A tyrosine on a helix of cell division protein ZapA, from a bacterium of the candidate phyla, offers a binder both an aromatic face and a hydrogen-bonding hydroxyl. It belongs to a largely hydrophobic site that extends over helices to a neighbouring strand, addressed here by a 65-residue minibinder. Every structure and binding outcome described below is computed rather than measured.

The target sequence: MNEKKEIKEITLHVFGKDFFIQTDMDEDYTRSIAKHLSDEMKSIARNAGAEKYEKIAVIAAMNIIDKYFALEKQYKDMEERLSDILDKIK

The starting binder: MNDDENDPPLIIEFDPDDSEKDVATAVAVLAGLMALAVPVSKRIRRILKKYYKYLKKFLKKDDNQ

This is the structural model for those sequences.
């Protein structure tokens, strides 16, 4: 019954290969994001044809990281707008 | 003083005998999983920036073959 986040080793299957990772995240959640990565790789493989696994993985990761950066910018912009609004209400 | 504390969500182990392609694959998988897993944070952004730069170099080198 221990709810503490402890680091554990799990095996993730990503687009046909297994990866051994250490994580403190929920296992079901971790597998769901591995599936998301696999789906991105599938999309790239369909567009790129018979490319090597490592190239497909690299392109998928860069696309996902680009979206992360865009989301971070949107989050920061929203925080600034909320802060400005709260300052003016006073 | 409510700083967003960042926990590293994922750690991948490298075999020292891994080829450059295997290392690039592991870095790509780790970075992609990290970018999907975590809320926006400054520490993760910095890690992903390093991984992105490495992966971009790998991809450019591969295209020149």

The binder lays an extended loop beside the target strand bearing Gln22. Its first helix lies against target Phe19, Leu37 and Ile64, a connecting loop passes that tyrosine, Tyr68, and its second helix follows the target from Glu72 to Lys55. Each step alters the baseline, meaning the best binder so far.

In the first step, p.Lys21Glu produces predicted binding equivalent to that of the baseline, which stays as it is. Binder Lys21, in the first helix, rests on target Glu54 near the like-charged Lys52. Glutamate forms a salt bridge with Lys52 but brings its own negative charge close to Glu54, so one repulsion may simply replace another.

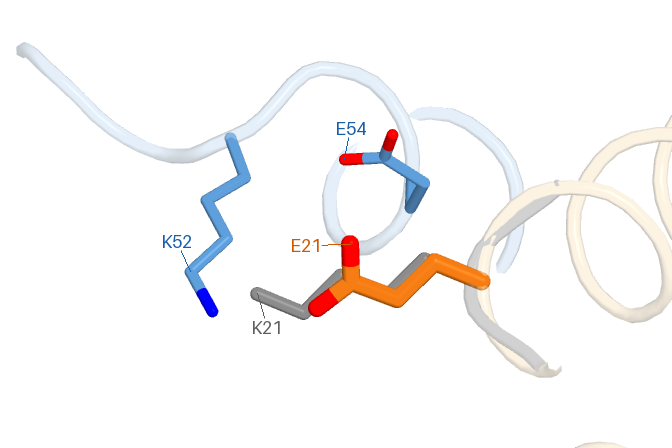
Binder p.Lys21Glu beside target Lys52 and Glu54, with the old side chain gray, the new one orange and target residues blue. Dashes in these pictures mark polar contacts in a single prediction; the text goes by what most predictions agree on, which may be fewer bonds.

The p.Leu59Phe variant is predicted to bind the target far worse and is set aside. Binder Leu59, late in the second helix, fits against target Lys55, Val58 and Ile59. With phenylalanine, the binder cannot be placed reliably. Both residues are hydrophobic, which suggests that the rigid ring is too large or poorly shaped for this spot.

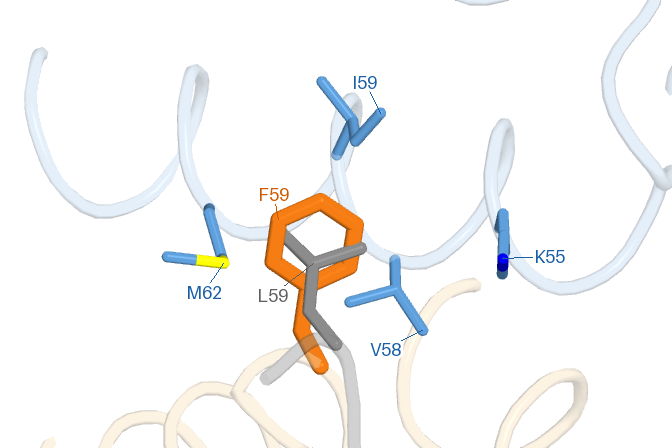
Binder p.Leu59Phe among target Lys55, Val58, Ile59 and Met62.

When p.Val40Phe is introduced, modelled binding is greatly improved, and the variant becomes the baseline. Binder Val40, in the connecting loop, touches target Leu71 and Glu72. Phenylalanine keeps these neighbours and also reaches Tyr68 and Tyr75. The added aromatic packing apparently outweighs the loss of a hydrogen bond between the backbone of binder Ser41 and target Tyr68.

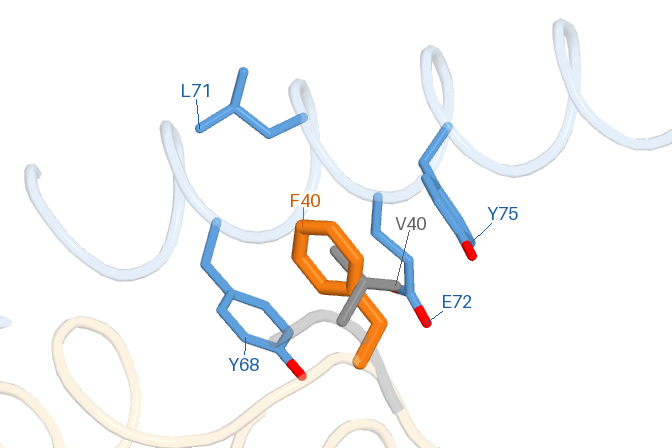
Binder p.Val40Phe with target Tyr68, Leu71, Glu72 and Tyr75.

Grafting p.Leu36Gln onto the baseline leaves its predicted grip about the same, so leucine stays. From the first helix, binder Leu36 contacts target Ile33, His36, Leu37 and Ile64. Glutamine gives up Leu37 but hydrogen-bonds to His36 and the backbone of Ile33, while binder Ala37 loses its backbone hydrogen bond to target Tyr29. The gains and losses plausibly balance.

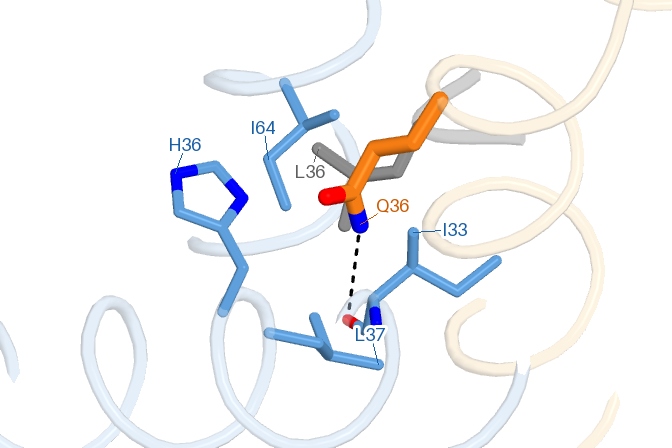
Binder p.Leu36Gln with target Ile33, His36, Leu37 and Ile64.

Relative to the baseline, p.Leu48Tyr is expected to make a far poorer binder and is not kept. Binder Leu48, in the second helix, nestles among target Ile65, Tyr68 and Phe69, whereas the variant yields no dependable model of the complex. Tyrosine may crowd this hollow or bury a hydroxyl without a partner. Aromatic neighbours alone do not guarantee room for another ring.

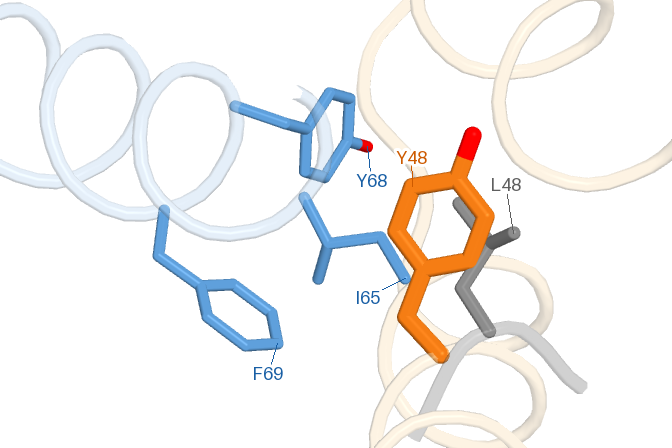
Binder p.Leu48Tyr facing target Ile65, Tyr68 and Phe69.

The p.Leu36Glu change does not appreciably alter computed affinity, and the baseline stands. Glutamate retains leucine's contacts with target Ile33, His36 and Ile64 and adds a hydrogen bond to His36. It loses target Leu37, and the backbone hydrogen bonds to target Tyr29 disappear. As with glutamine, the side chain's methylenes seem to provide adequate packing while the histidine accommodates its polar tip.

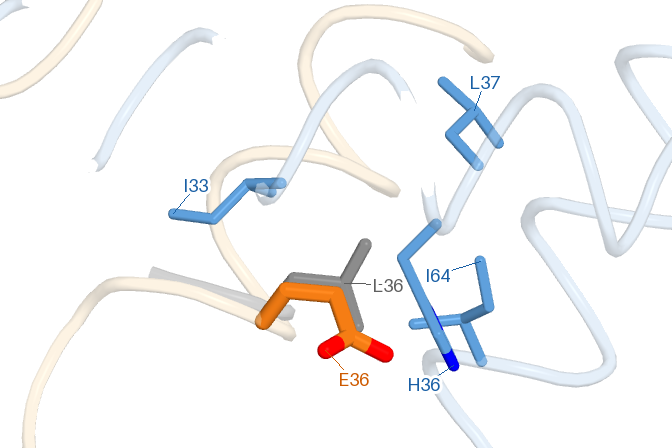
Binder p.Leu36Glu with target Ile33, His36, Leu37 and Ile64.

Together, p.Pro9Trp and p.Val38Ile produce roughly equivalent predicted binding, and neither is carried forward. In the extended loop, binder Pro9 leans on target Met25. Tryptophan instead spreads over target Ile7, Gln22, Thr23 and Asp24, keeping a backbone hydrogen bond to Thr23 and bonding to Asp24 as well. Binder residue 38, in the connecting loop, only grazes target Tyr68 in either form. The contacts do not explain why the broader footprint brings no gain.

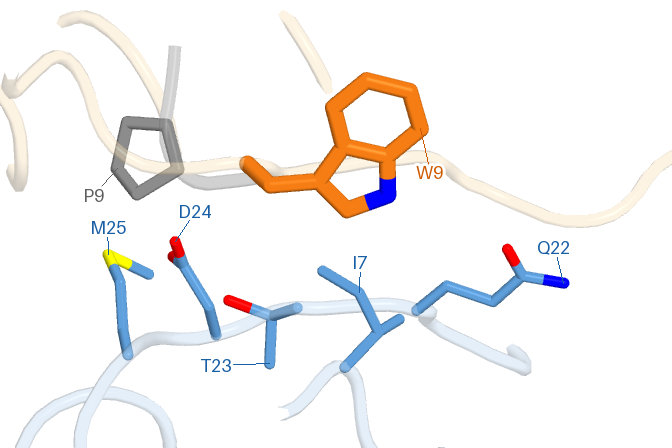
Binder p.Pro9Trp near target Ile7, Gln22, Thr23, Asp24 and Met25.

The p.Val29Glu variant binds far worse in the prediction and is discarded. Binder Val29 points from the first helix toward target Phe19 and Leu37; with glutamate, no trustworthy arrangement of the partners emerges. The likely cost is stripping water from a carboxylate between nonpolar side chains. Binder position 36 has a target histidine to bond with, but these neighbours offer no such compensation.

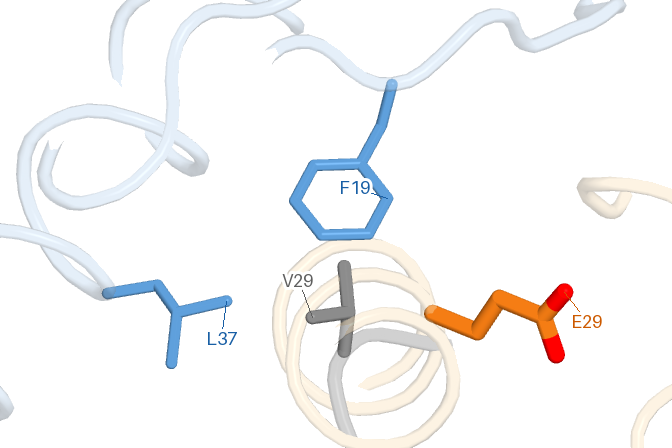
Binder p.Val29Glu, laid onto the earlier design's pose, with target Phe19 and Leu37.

When p.Leu36Arg and p.Arg45Met are introduced together, modelled binding is weakened, and both are dropped. Arginine at binder position 36 still touches target Ile33 and His36 but loses Leu37, Ile64 and the backbone hydrogen bond to Tyr29. In the second helix, binder Met45 lies against target Tyr68, Phe69 and Glu72, removing a like-charge approach to Lys76 but forfeiting the salt bridge to Glu72. Either substitution, or both, could be responsible.

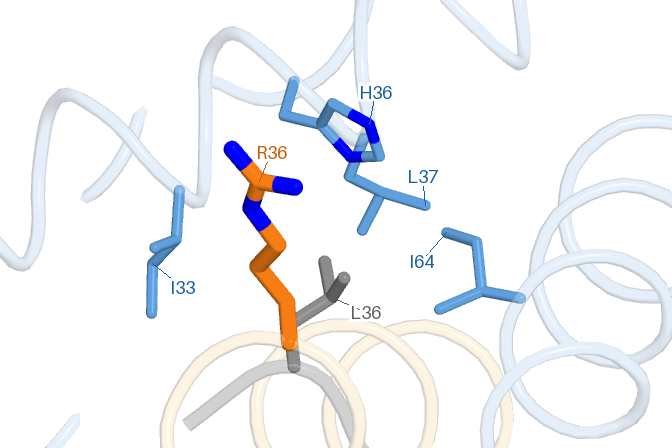
Binder p.Leu36Arg with target Ile33, His36, Leu37 and Ile64.

Grafting p.Leu55Trp onto the baseline greatly loosens its predicted grip, so leucine is retained. Binder Leu55, in the second helix, sits against target Val58 and Met62. The tryptophan variant has no well-defined binding mode, perhaps because the bulky indole prevents the helices from lying close together.

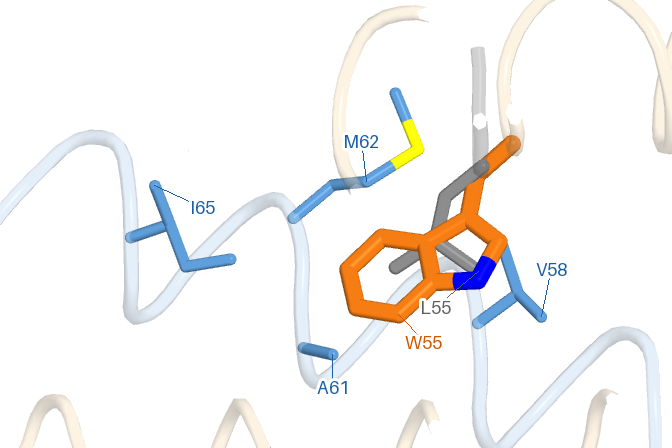
Binder p.Leu55Trp opposite target Val58, Ala61, Met62 and Ile65.

Relative to the baseline, p.Leu36Gln with p.Tyr52Phe makes an about equivalent binder by prediction, and the pair is not adopted. Binder Gln36 repeats its earlier exchange of packing for hydrogen bonds. In the second helix, binder Phe52 covers target Met62, Ile65 and Asp66 as tyrosine does, but cannot hydrogen-bond to Asp66. Since p.Leu36Gln alone is also neutral, the hydroxyl appears dispensable.

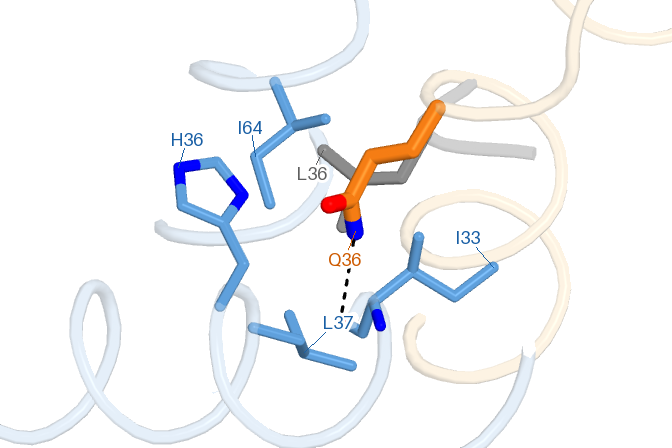
Binder p.Leu36Gln in the paired variant, with target Ile33, His36, Leu37 and Ile64.

The p.Asp62Leu change increases computed affinity and enters the baseline. Near the end of the second helix, binder Asp62 hardly reaches target Lys55, whereas leucine settles against it. Lysine has a long hydrocarbon stem, and covering it may explain the gain, even though binder Leu59 loses contact with target Val58. The lysine's charge remains paired with binder Asp63.

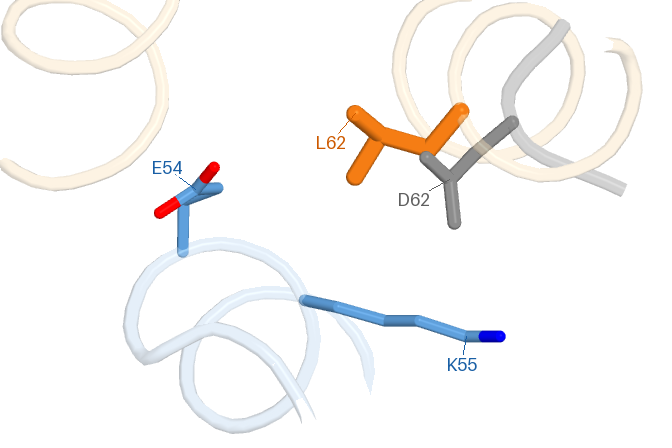
Binder p.Asp62Leu beside target Glu54 and Lys55.

Compared with this baseline, p.Ile11Glu produces essentially equivalent modelled binding and is not taken up at this step. Binder residue 11, in the extended loop, pairs with target Gln22 through a backbone-to-backbone hydrogen bond both before and after. A contact made by the main chain can plausibly tolerate quite different side chains.

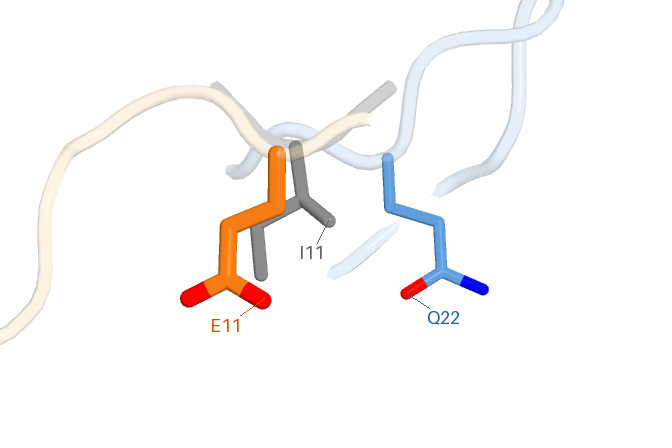
Binder p.Ile11Glu alongside target Gln22.

The p.Pro39Lys variant is expected to bind far worse and is rejected. Binder Pro39, in the connecting loop, merely brushes target Tyr68, yet the variant cannot be positioned on the target with confidence. Direct contacts do not account for this. Proline restricts backbone rotation and may hold the loop in a shape that presents binder Phe40 and the flanking helices.

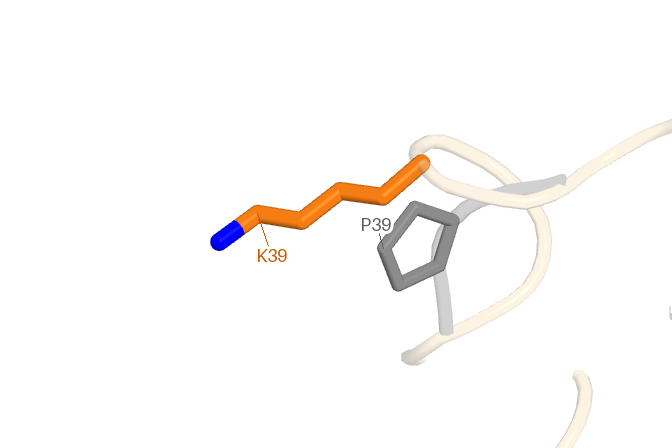
Binder p.Pro39Lys, laid onto the earlier design's pose, with no target residue close enough to draw.

When p.Tyr52Met is introduced, predicted binding is weakened, and tyrosine remains. Methionine preserves contact with target Met62 and Ile65 but loses both the packing and the hydrogen bond at Asp66; binder Leu59 meanwhile picks up target Met62. Because phenylalanine is tolerated here without that hydrogen bond, the broad ring is probably the more important loss.

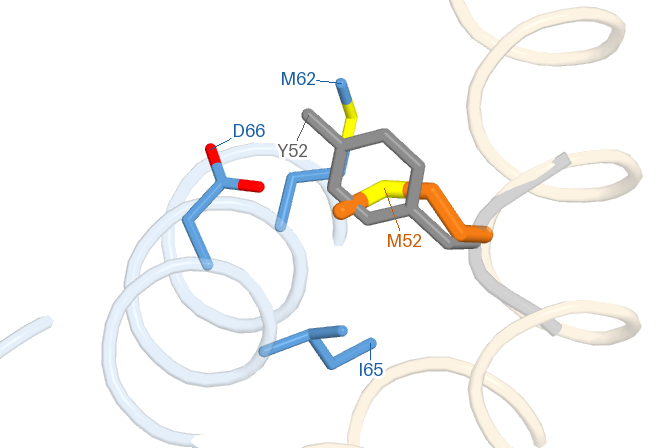
Binder p.Tyr52Met with target Met62, Ile65 and Asp66.

Grafting p.Ile11Glu and p.Ala26Lys onto the baseline improves its predicted grip, and both are carried forward. Binder Glu11 keeps the backbone pairing with target Gln22. In the first helix, binder Ala26 only skims target Phe19, and its lysine replacement makes no persistent target contact, though binder Ile12 gains contact with Phe19. As p.Ile11Glu alone is neutral, the gain points to binder Lys26, by itself or with Glu11. The contacts leave the mechanism unclear.

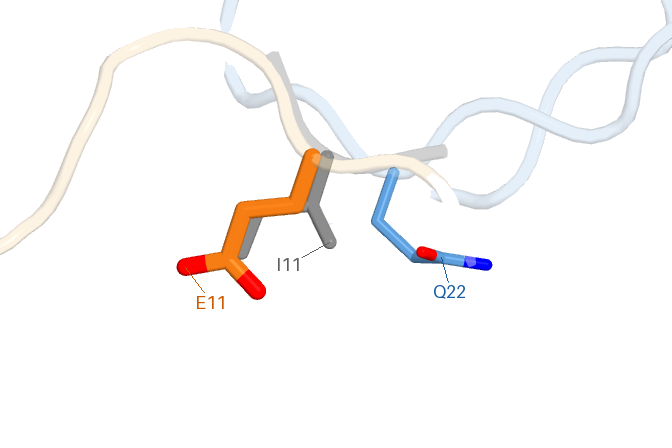
Binder p.Ile11Glu in the paired variant, alongside target Gln22.

Relative to that baseline, p.Pro39Thr makes a far poorer binder in the computation and is not kept. Proline's marginal contact with target Tyr68 again gives way to a complex with no reliable geometry. Threonine is small and uncharged, yet fares like lysine, which supports the inference that the loop depends on proline's backbone constraint.

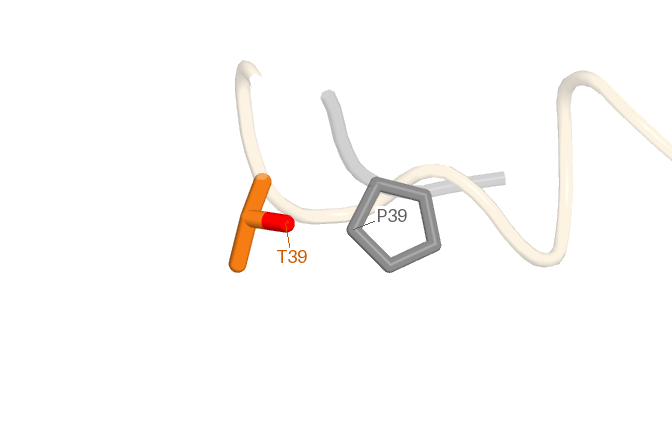
Binder p.Pro39Thr, with no target residue near enough to be shown.

The best design overall carries p.Ile11Glu, p.Ala26Lys, p.Val40Phe and p.Asp62Leu, and is predicted to bind far better than the start, with a confidently modelled interface.

Its sequence: MNDDENDPPLEIEFDPDDSEKDVATKVAVLAGLMALAVPFSKRIRRILKKYYKYLKKFLKKLDNQ

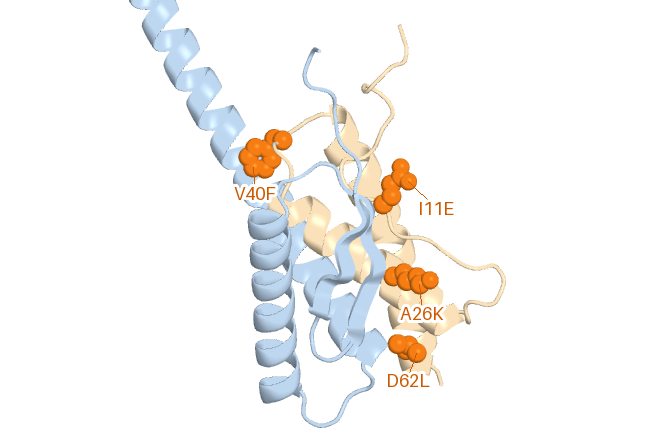
The whole final complex, with the target pale blue, the binder pale orange and side chains that differ from the start as orange spheres.

For ZapA, the predictions favor a hydrophobic binding face with closely matched side-chain sizes. Aromatic rings suit binder position 40, reaching target Tyr68 and Tyr75, and position 52, over target Met62, Ile65 and Asp66. Leucine suits binder positions 48, 55 and 59 along the target helix, and position 62 against target Lys55. Valine serves at binder position 29, facing target Phe19 and Leu37. Around this core, the favored design keeps Pro39, pairs its backbone with target Gln22, and carries Lys26 together with Glu11. It also retains salt bridges from Arg45 and Asp63 to target Glu72 and Lys55, although their separate worth is untested.

Polar variation is tolerated at binder positions 11 and 21, and position 36 accepts glutamine or glutamate. The predictions argue against large rings at binder positions 48, 55 and 59, a carboxylate at 29, methionine at 52, the combination of Arg36 with Met45, and replacing the proline at 39.